# Fitting a minibinder to V-type sodium ATPase subunit A

A methionine juts from a helix of catalytic subunit A of a bacterial V-type sodium ATPase, midway along the site covered by a 94-residue helical minibinder. Every structure here is modelled, and every effect on binding is calculated rather than measured.

The target: MTSAFKDKDKGQKMMQLTQEAMSLLEQEAGLAEIVRLVGSDAISPADRMVLQTSKSIREDYLHQNAFHEVDTYASMEKQYEMLNNILYFHQKGLDAIQNGADTENIFKLTVRNDIAQSKFVPEEQIDKIIGIRNTINEQFKAQFTGAQNA

The starting binder: MREEIERFIERFIPYFPEDQRDEVIEIFEEILEEIEDEDPEYLEQALYYANYYLDRLGERRAELIIALFILQLGGYGDNFPPFGDIFRRFLRRR

Folding the sequences together gives this model.
């Protein structure tokens, strides 16, 4: 028996990532109802982050053509790293909101385009996808923690 | 084959195009039994969460839950390339 992931720890992490994605889609469904009944002013900054991340899961990840590629093993690694980046951005956004960041400034970060374009990165260039996490760290640091002037 | 696997397949199969259902059943049975043999706790979690979120998100969003479930399975199955074509068509039908 061969796994597409050579490391069983990565298989368990994929389980965790997909469970988080399912939970966010559930939260999005509940928030959409609140917005429909009461209006968008009824939801918190953290709720707005959930809506944006859920949209990213649907549009940047689930609705791409990534599975038409040749190598199933490499395809699954790309799928893992793409989802990981979406959820990593989500957690960094929540952290910034807890420290007072404005969601408009989070949603303007250009690394979101890098995440959206990941579906077009060839599987042999997966290091570019992995590297997006560093760009996420750099942009949040530069925008929201001023203390990083050192 | 465990009763849980059979019930899961019966629940999920109507979301697939009728002309693909026999193939999907065979692929799911093979992959899910394989995972049960290698990591029964992993399978138990995957089935639990797929059923749980399918209940809560309803039929309109079932395809998203199924897509995420299939991605969870993608690390365990030697038959994933054949299933990949069905998976691609499933995601792109909407």
């Amino acid at each position: 028996m061969t796994s597409a992931f050579k490391d069983k720890d990565k298989g368990q992490k994929m389980m965790q990532l997909t469970q988080e994605a399912m939970s966010l889609l559930e939260q999005e469904a509940g928030l959409a109802e609140i917005v429909r009944l009461v209006g968008s002013d009824a939801i918190s900054p953290a709720d707005r982050m959930v809506l944006q991340t859920s949209k990213s899961i649907r549009e940047d990840y689930l609705h791409q053509n990534a599975f038409h590629e040749v190598d199933t093993y490499a395809s699954m690694e790309k799928q893992y790293e793409m989802l990981n980046n979406i959820l990593y951005f989500h957690q960094k956004g929540l952290d910034a909101i807890q420290n007072g960041a404005d969601t408009e400034n989070i949603f303007k970060l250009t690394v979101r385009n890098d995440i959206a374009q990941s579906k077009f990165v060839p599987e042999e260039q997966i290091d570019k996808i992995i590297g997006i996490r560093n760009t996420i760290n750099e942009q949040f640091k530069a925008q929201f923690t001023g203390a990083q002037n050192a | 084959m465990r009763e849980e696997i059979e019930r899961f397949i019966e629940r999920f199969i109507p979301y697939f195009p009728e002309d693909q259902r026999d193939e999907v059943i065979e692929i799911f049975e093979e992959i899910l039994e394989e995972i049960e043999d290698e990591d029964p706790e992993y399978l138990e979690q995957a089935l639990y969460y797929a059923n749980y979120y399918l209940d809560r998100l309803g039929e309109r969003r079932a395809e998203l839950i199924i897509a995420l479930f299939i991605l969870q399975l993608g690390g365990y199955g030697d038959n994933f390339p054949p299933f990949g074509d069905i998976f691609r068509r499933f995601l792109r039908r909407r």

That methionine is the target's M22. Mutations always belong to the binder, and each mutant is made from and compared with the incumbent, the best design so far.

## 1. R56→N and R61→F

R56 forms a salt bridge with the target's E26, while R61 brushes its L25, E28 and A29. Is there any binding benefit from R56→N and R61→F?

None: the pair is a large predicted liability. The binder shifts, F61 rests on the target's L25, and N56 holds no steady contact. Losing the salt bridge is a plausible cause.

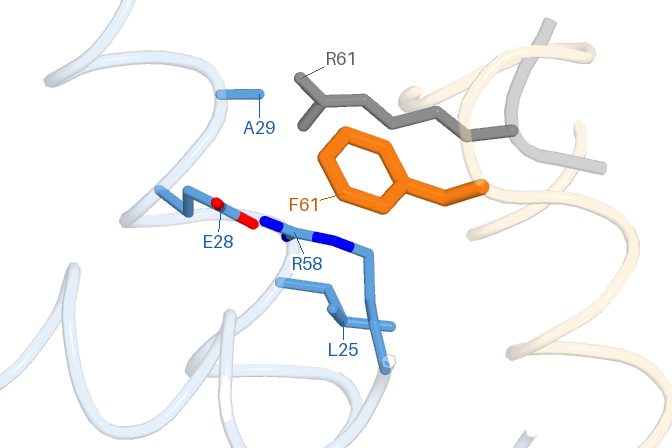
R61→F beside the target's L25, E28 and A29, with the old side chain gray, the new one orange and target residues blue. In every panel, a dashed line is a polar contact in that particular model; some don't hold up in repeat predictions, and the text doesn't count them.

## 2. L57→R, R61→K and Y76→N

L57 lies against the target's L25 and E26. R61 grazes the same helix, and Y76 the target's S3 and A4. With L57→R, R61→K and Y76→N, is affinity lost or gained?

Predicted affinity falls sharply, and no reliable pose emerges. A charge may suit the greasy spot beside the target's L25 poorly, but the three mutations cannot be separated.

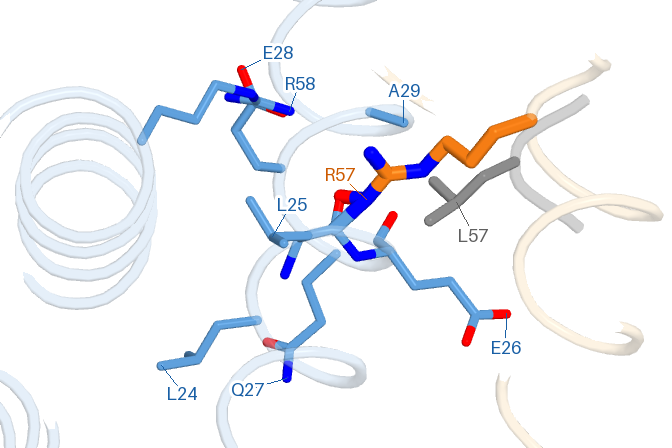
L57→R near the target's L25 and E26.

## 3. Y53→N, D78→L and P81→H

Y53 covers the target's M22, S23 and E26, D78 skims its M1, and P81 has no steady partner. Do Y53→N, D78→L and P81→H impair binding?

Yes, severely in the prediction, which cannot place the binder with confidence. Small, polar asparagine probably cannot replace a ring spread over methionine.

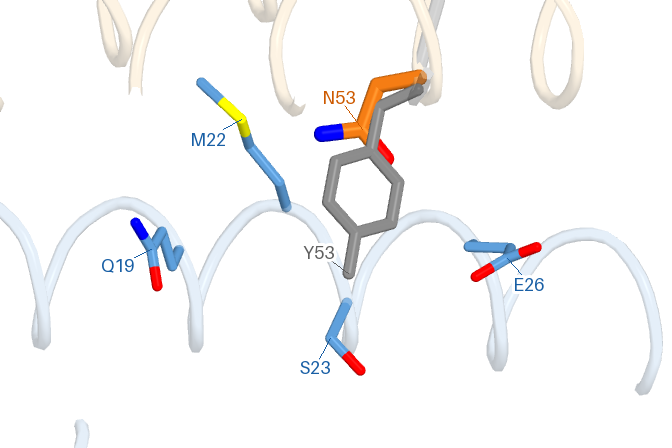
Y53→N, laid onto the earlier pose, with the target's M22, S23 and E26.

## 4. L68→E, F69→L and L91→F

L68 nestles among the target's A21, M22 and L62. F69 only grazes that methionine, and L91 the target's L62 and H63. Is it correct that L68→E, F69→L and L91→F outperform the incumbent?

No, the mutant is predicted to underperform badly, and its pose is uncertain. Burying a carboxylate among nonpolar side chains is costly, making E68 the main suspect.

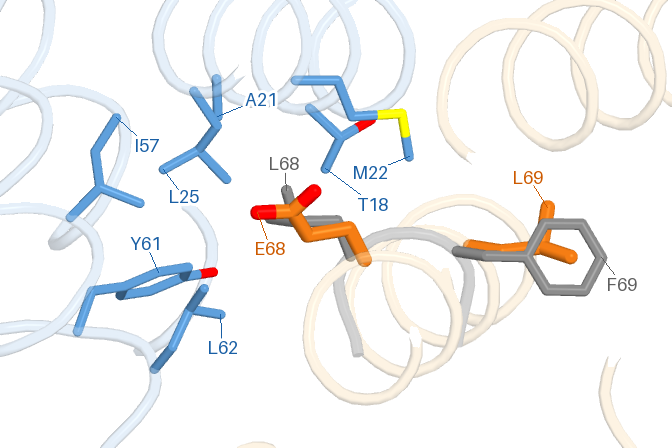
L68→E and F69→L, laid onto the earlier pose, near the target's A21, M22 and L62.

## 5. A46→M and L64→D

A46 barely reaches the target's M15, while L64 sits against its L25, R58 and L62. Does binding benefit from A46→M and L64→D?

Yes, a benefit is predicted, and this mutant becomes the incumbent. M46 still only grazes the target's M15. D64 stays against its R58 and L62, where a negative charge may complement the arginine. The pose also shifts, bringing I35 onto the target's F5 and L68 onto its Y61, so credit is hard to assign.

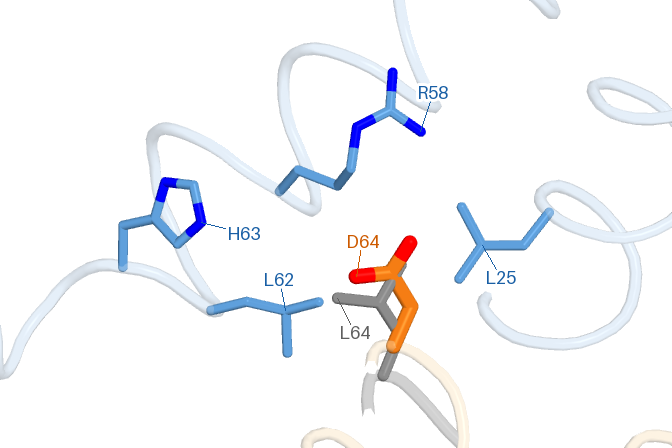
L64→D among the target's L25, R58 and L62.

## 6. L68→I and L91→I

L68 now touches the target's A21, M22, Y61 and L62, while L91 skims its L62 and H63. Would you expect L68→I and L91→I to lose or gain affinity?

They lose a great deal of predicted affinity. I68 reaches the target's T18 but gives up its A21 and Y61, and I91 remains marginal. Isoleucine branches nearer the backbone than leucine, so this pocket seems to demand shape as well as hydrophobicity.

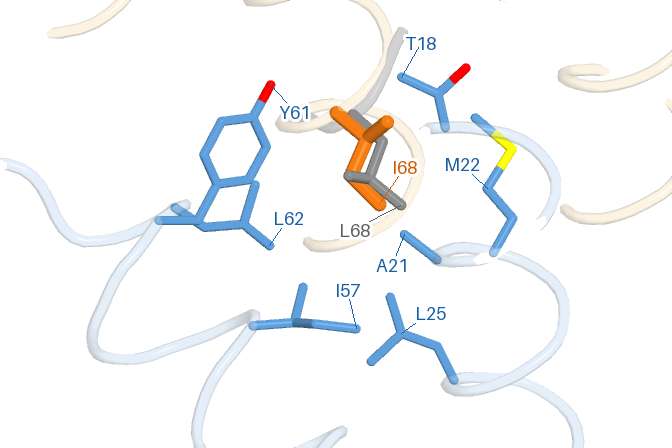
L68→I amid the target's T18, A21, M22, Y61 and L62.

## 7. R56→E and R88→Q

R56 pairs with the target's E26, and R88 brushes its N65, E69 and T72. Is binding impaired by R56→E and R88→Q?

Yes, modelled binding weakens. The binder shifts, Q88 makes only glancing contacts, and E56 lies close to the target's E26, likely turning attraction into repulsion.

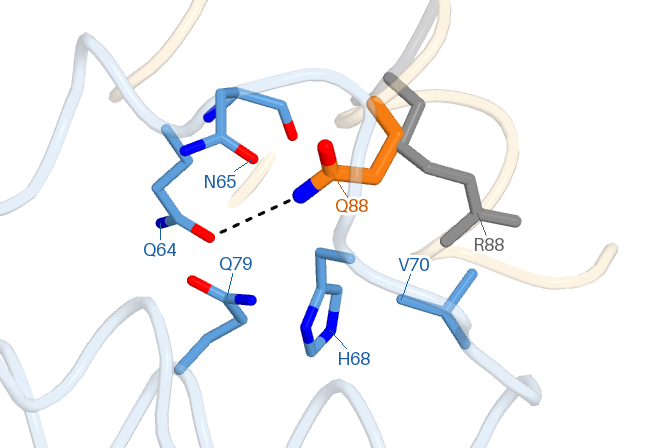
R88→Q near the target's Q64, N65 and H68, with the old binder laid onto the new pose.

## 8. I35→V and R60→M

I35 leans on the target's F5, and R60 barely meets its E33. Is it fair to say that I35→V and R60→M beat the incumbent?

No, predicted binding is far poorer. Neither new residue holds a contact, Y42 loses its hydrogen bond to the backbone of the target's G11, and L57 leaves the target's L25. These indirect losses may add to the cost of the shorter valine.

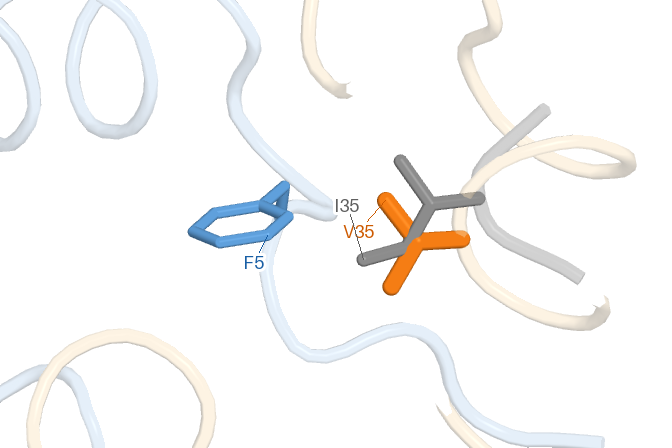
I35→V beside the target's F5.

## 9. Q45→E, R61→Y and G84→R

Q45 rests on the target's M15, and G84 grazes its Y73. R61 forms a salt bridge with the target's E28 but also lies near its positive R58. Is there any benefit from Q45→E, R61→Y and G84→R?

Neither benefit nor harm is predicted, so the incumbent stays. E45 hydrogen-bonds to the target's Q19, the binder's Y61 covers the target's E28 and A29, and R84 finds no partner. I35 and Y42 slip off the target's F5, perhaps cancelling any gain.

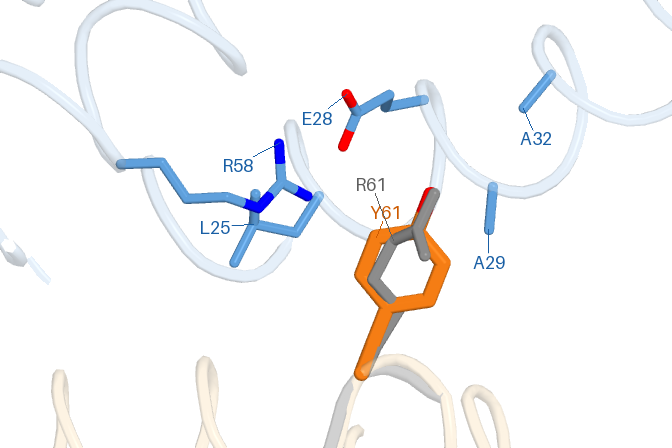
R61→Y near the target's E28, A29 and R58.

## 10. Y49→M, R61→Y and G84→R

Y49 touches the target's Q19, R61 sits between its E28 and R58, and G84 skims its Y73. Do Y49→M, R61→Y and G84→R lose or gain affinity?

They gain predicted affinity, and this mutant is the new incumbent. M49 stretches over the target's M15, T18, Q19 and M22. The binder's Y61 covers the target's L25, E28 and A29, hydrogen-bonding to the glutamate, and R84 meets the target's Y73. The comparison with mutant 9 suggests that flexible methionine fits this surface well, though position 45 also differs.

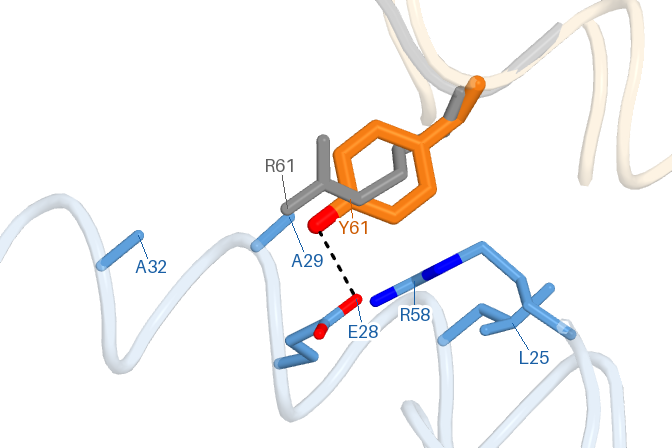
R61→Y with the target's L25, E28 and A29.

## 11. A50→F and P81→E

Neither A50 nor P81 steadily touches the target. Do A50→F and P81→E impair binding?

No, predicted binding is left intact, with no gain to carry forward. E81 makes no contact. F50 reaches the target's T18 and M22, but M46 leaves its M15 and L68 its A21, so the ring may merely trade contacts.

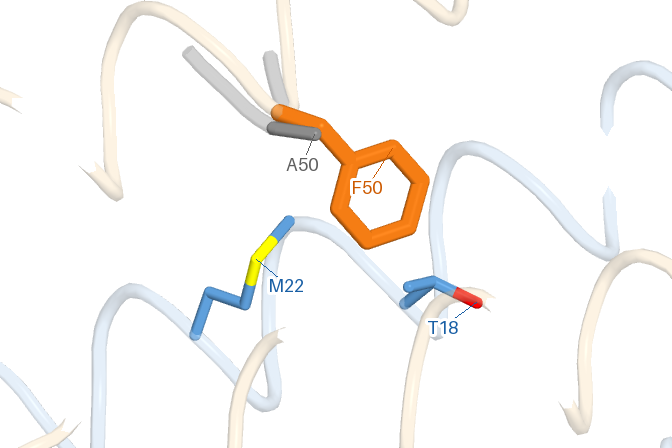
A50→F beside the target's T18 and M22.

## 12. Q45→F, R56→D and R94→E

Q45 hydrogen-bonds to the target's Q12 and rests on its M15. R56 pairs with the target's E26, and R94 sits near its like-charged R58. Is it correct that Q45→F, R56→D and R94→E outperform the incumbent?

No, they fall far short in the prediction. F45 lies on the target's M15 and T18 without the hydrogen bond, E94 touches nothing steadily, and the shifted pose pulls Y42 off the target's F5 and G11. D56 faces the target's E26, again suggesting repulsion.

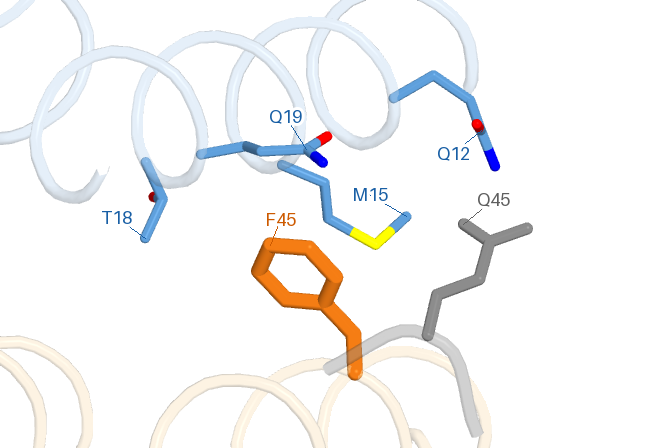
Q45→F near the target's Q12, M15 and T18.

## 13. E38→L and F87→L

E38 skims the target's T2, F5 and K8, and F87 lies against its Y73. Does binding gain anything from E38→L and F87→L?

No, they are a predicted liability. L38 settles on the target's F5, but L87 and R84 lose its Y73, and Y42 loses the hydrogen bond to its G11. One new nonpolar contact apparently cannot repay these losses.

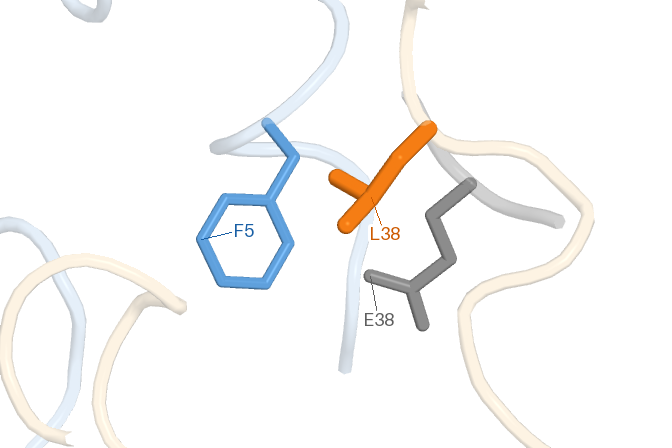
E38→L beside the target's F5, with the old binder laid onto the new pose.

## 14. Q45→E, E63→D and D85→E

Q45 engages the target's Q12 and M15, while E63 and D85 lack steady partners. Is affinity lost or gained with Q45→E, E63→D and D85→E?

Neither is predicted, and the incumbent stands. E45 drops the hydrogen bond but keeps the target's M15, and the other two remain unengaged. Contacts with the target's Y73 give way to others with its F67 and T72, suggesting an adaptable edge.

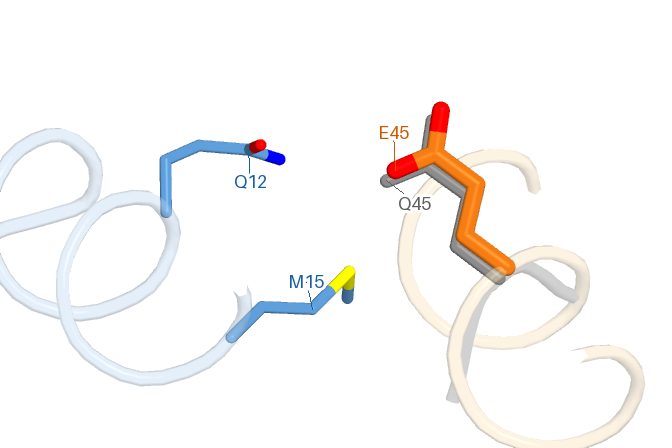
Q45→E near the target's Q12 and M15.

## 15. Y15→L, A50→F and A67→R

Y15 and A50 hold no steady contact, while A67 touches the target's L62. Do Y15→L, A50→F and A67→R harm binding?

No, computed binding is about level, so they are set aside. L15 stays uninvolved, and R67 hydrogen-bonds to the backbone of the target's L62 and reaches its H63. F50 again meets the target's T18 and M22 as M46 leaves its M15, probably another even trade.

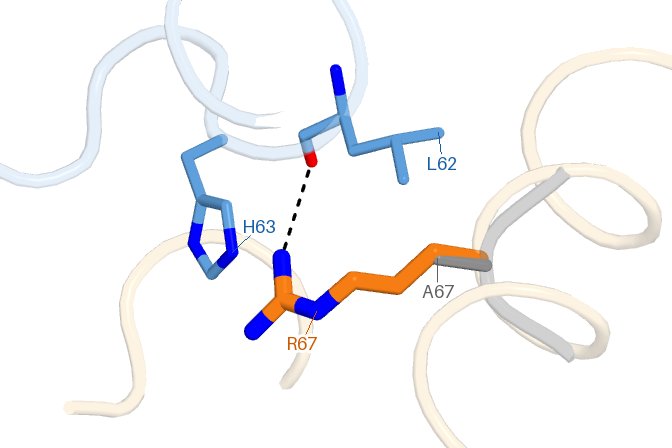
A67→R beside the target's L62 and H63.

## 16. E38→A and L91→V

E38 grazes the target's T2, F5 and K8, and L91 rests on its N65. Would you say that E38→A and L91→V outperform the incumbent?

They underperform in the prediction. A38 touches the target's F5 and V91 its H63, while Y42 leaves its Q12 and F87 its Y73. Both mutants lacking E38 fare worse, perhaps because the glutamate suits the target's nearby K8, but neither isolates it.

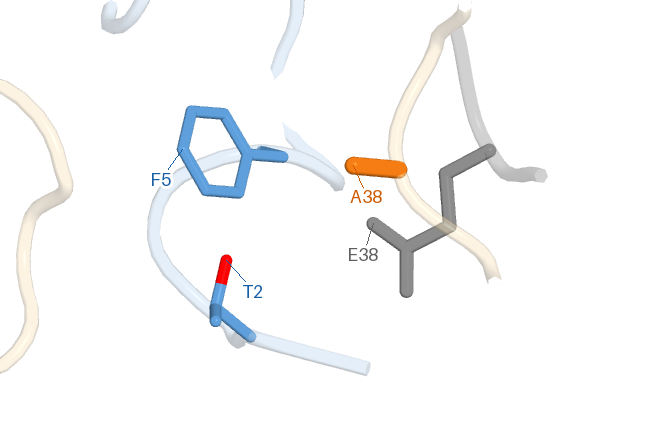
E38→A near the target's T2 and F5.

## 17. A67→R and L71→N

A67 touches the target's L62, and L71 lies against its Y61, L62 and Q79. Is there a benefit from A67→R and L71→N?

No benefit and no harm are predicted, and the incumbent remains. N71 keeps the target's Y61 and Q79, while R67 covers its L62 and H63, possibly making up for the lost leucine.

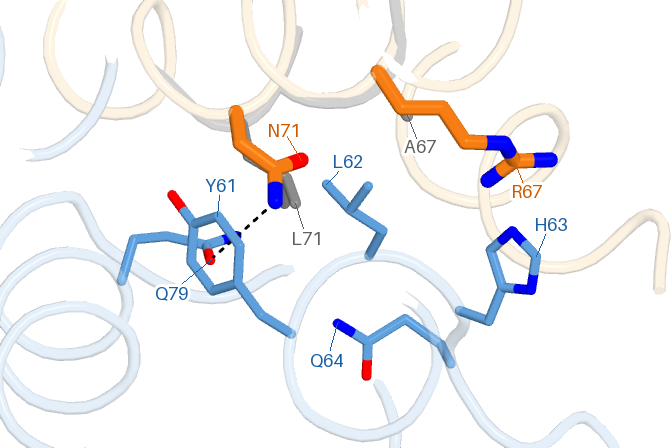
L71→N and A67→R near the target's Y61, L62, H63 and Q79.

## 18. A67→R and P81→E

A67 sits on the target's L62, and P81 has no steady partner. Do A67→R and P81→E lose or gain affinity?

Predicted affinity holds level, so neither is kept. R67 hydrogen-bonds to the backbone of the target's L62, and E81 touches nothing steadily. An exposed hydrogen bond may gain little over bonding to water.

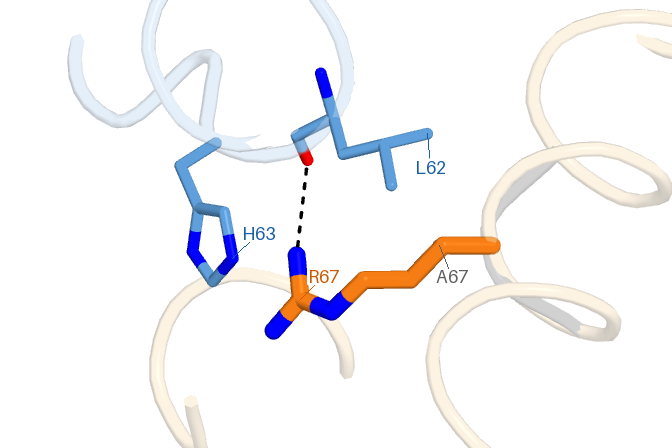
A67→R with the target's L62 and H63.

## What this target wants

The best design is mutant 10: MREEIERFIERFIPYFPEDQRDEVIEIFEEILEEIEDEDPEYLEQMLYMANYYLDRLGERYAEDIIALFILQLGGYGDNFPPFRDIFRRFLRRR

It carries A46→M, Y49→M, R61→Y, L64→D and G84→R, has a confidently modelled interface, and is predicted to bind better than the start.

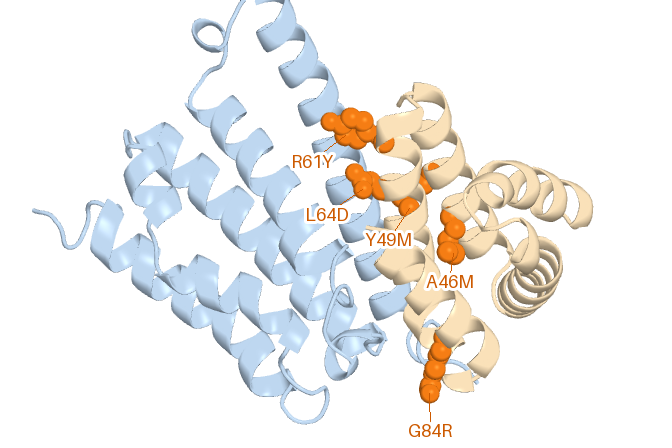
The final complex, with the target pale blue, the binder pale orange and side chains that differ from the start as orange spheres.

Since mutations always come in groups, each preference is an inference. The predictions favor a well-fitted nonpolar cover around the target's M15, M22 and L62, with methionine at binder position 49, tyrosine at 53 and leucine at 68. At one end, I35 and Y42 hold the target's F5, and Y42 hydrogen-bonds to its G11 backbone. At the other, L57 and the binder's Y61 lie along the target's E26 to A29.

They also favor opposite charges at the rim: R56 against the target's E26, and D64, which in the final model forms a salt bridge with the target's R58. The changes to avoid are an acid at 56, a charged or β-branched residue at 68, a small polar one at 53, and anything that dislodges Y42. Extra contacts from F50 or R67 are tolerated but bring no predicted gain.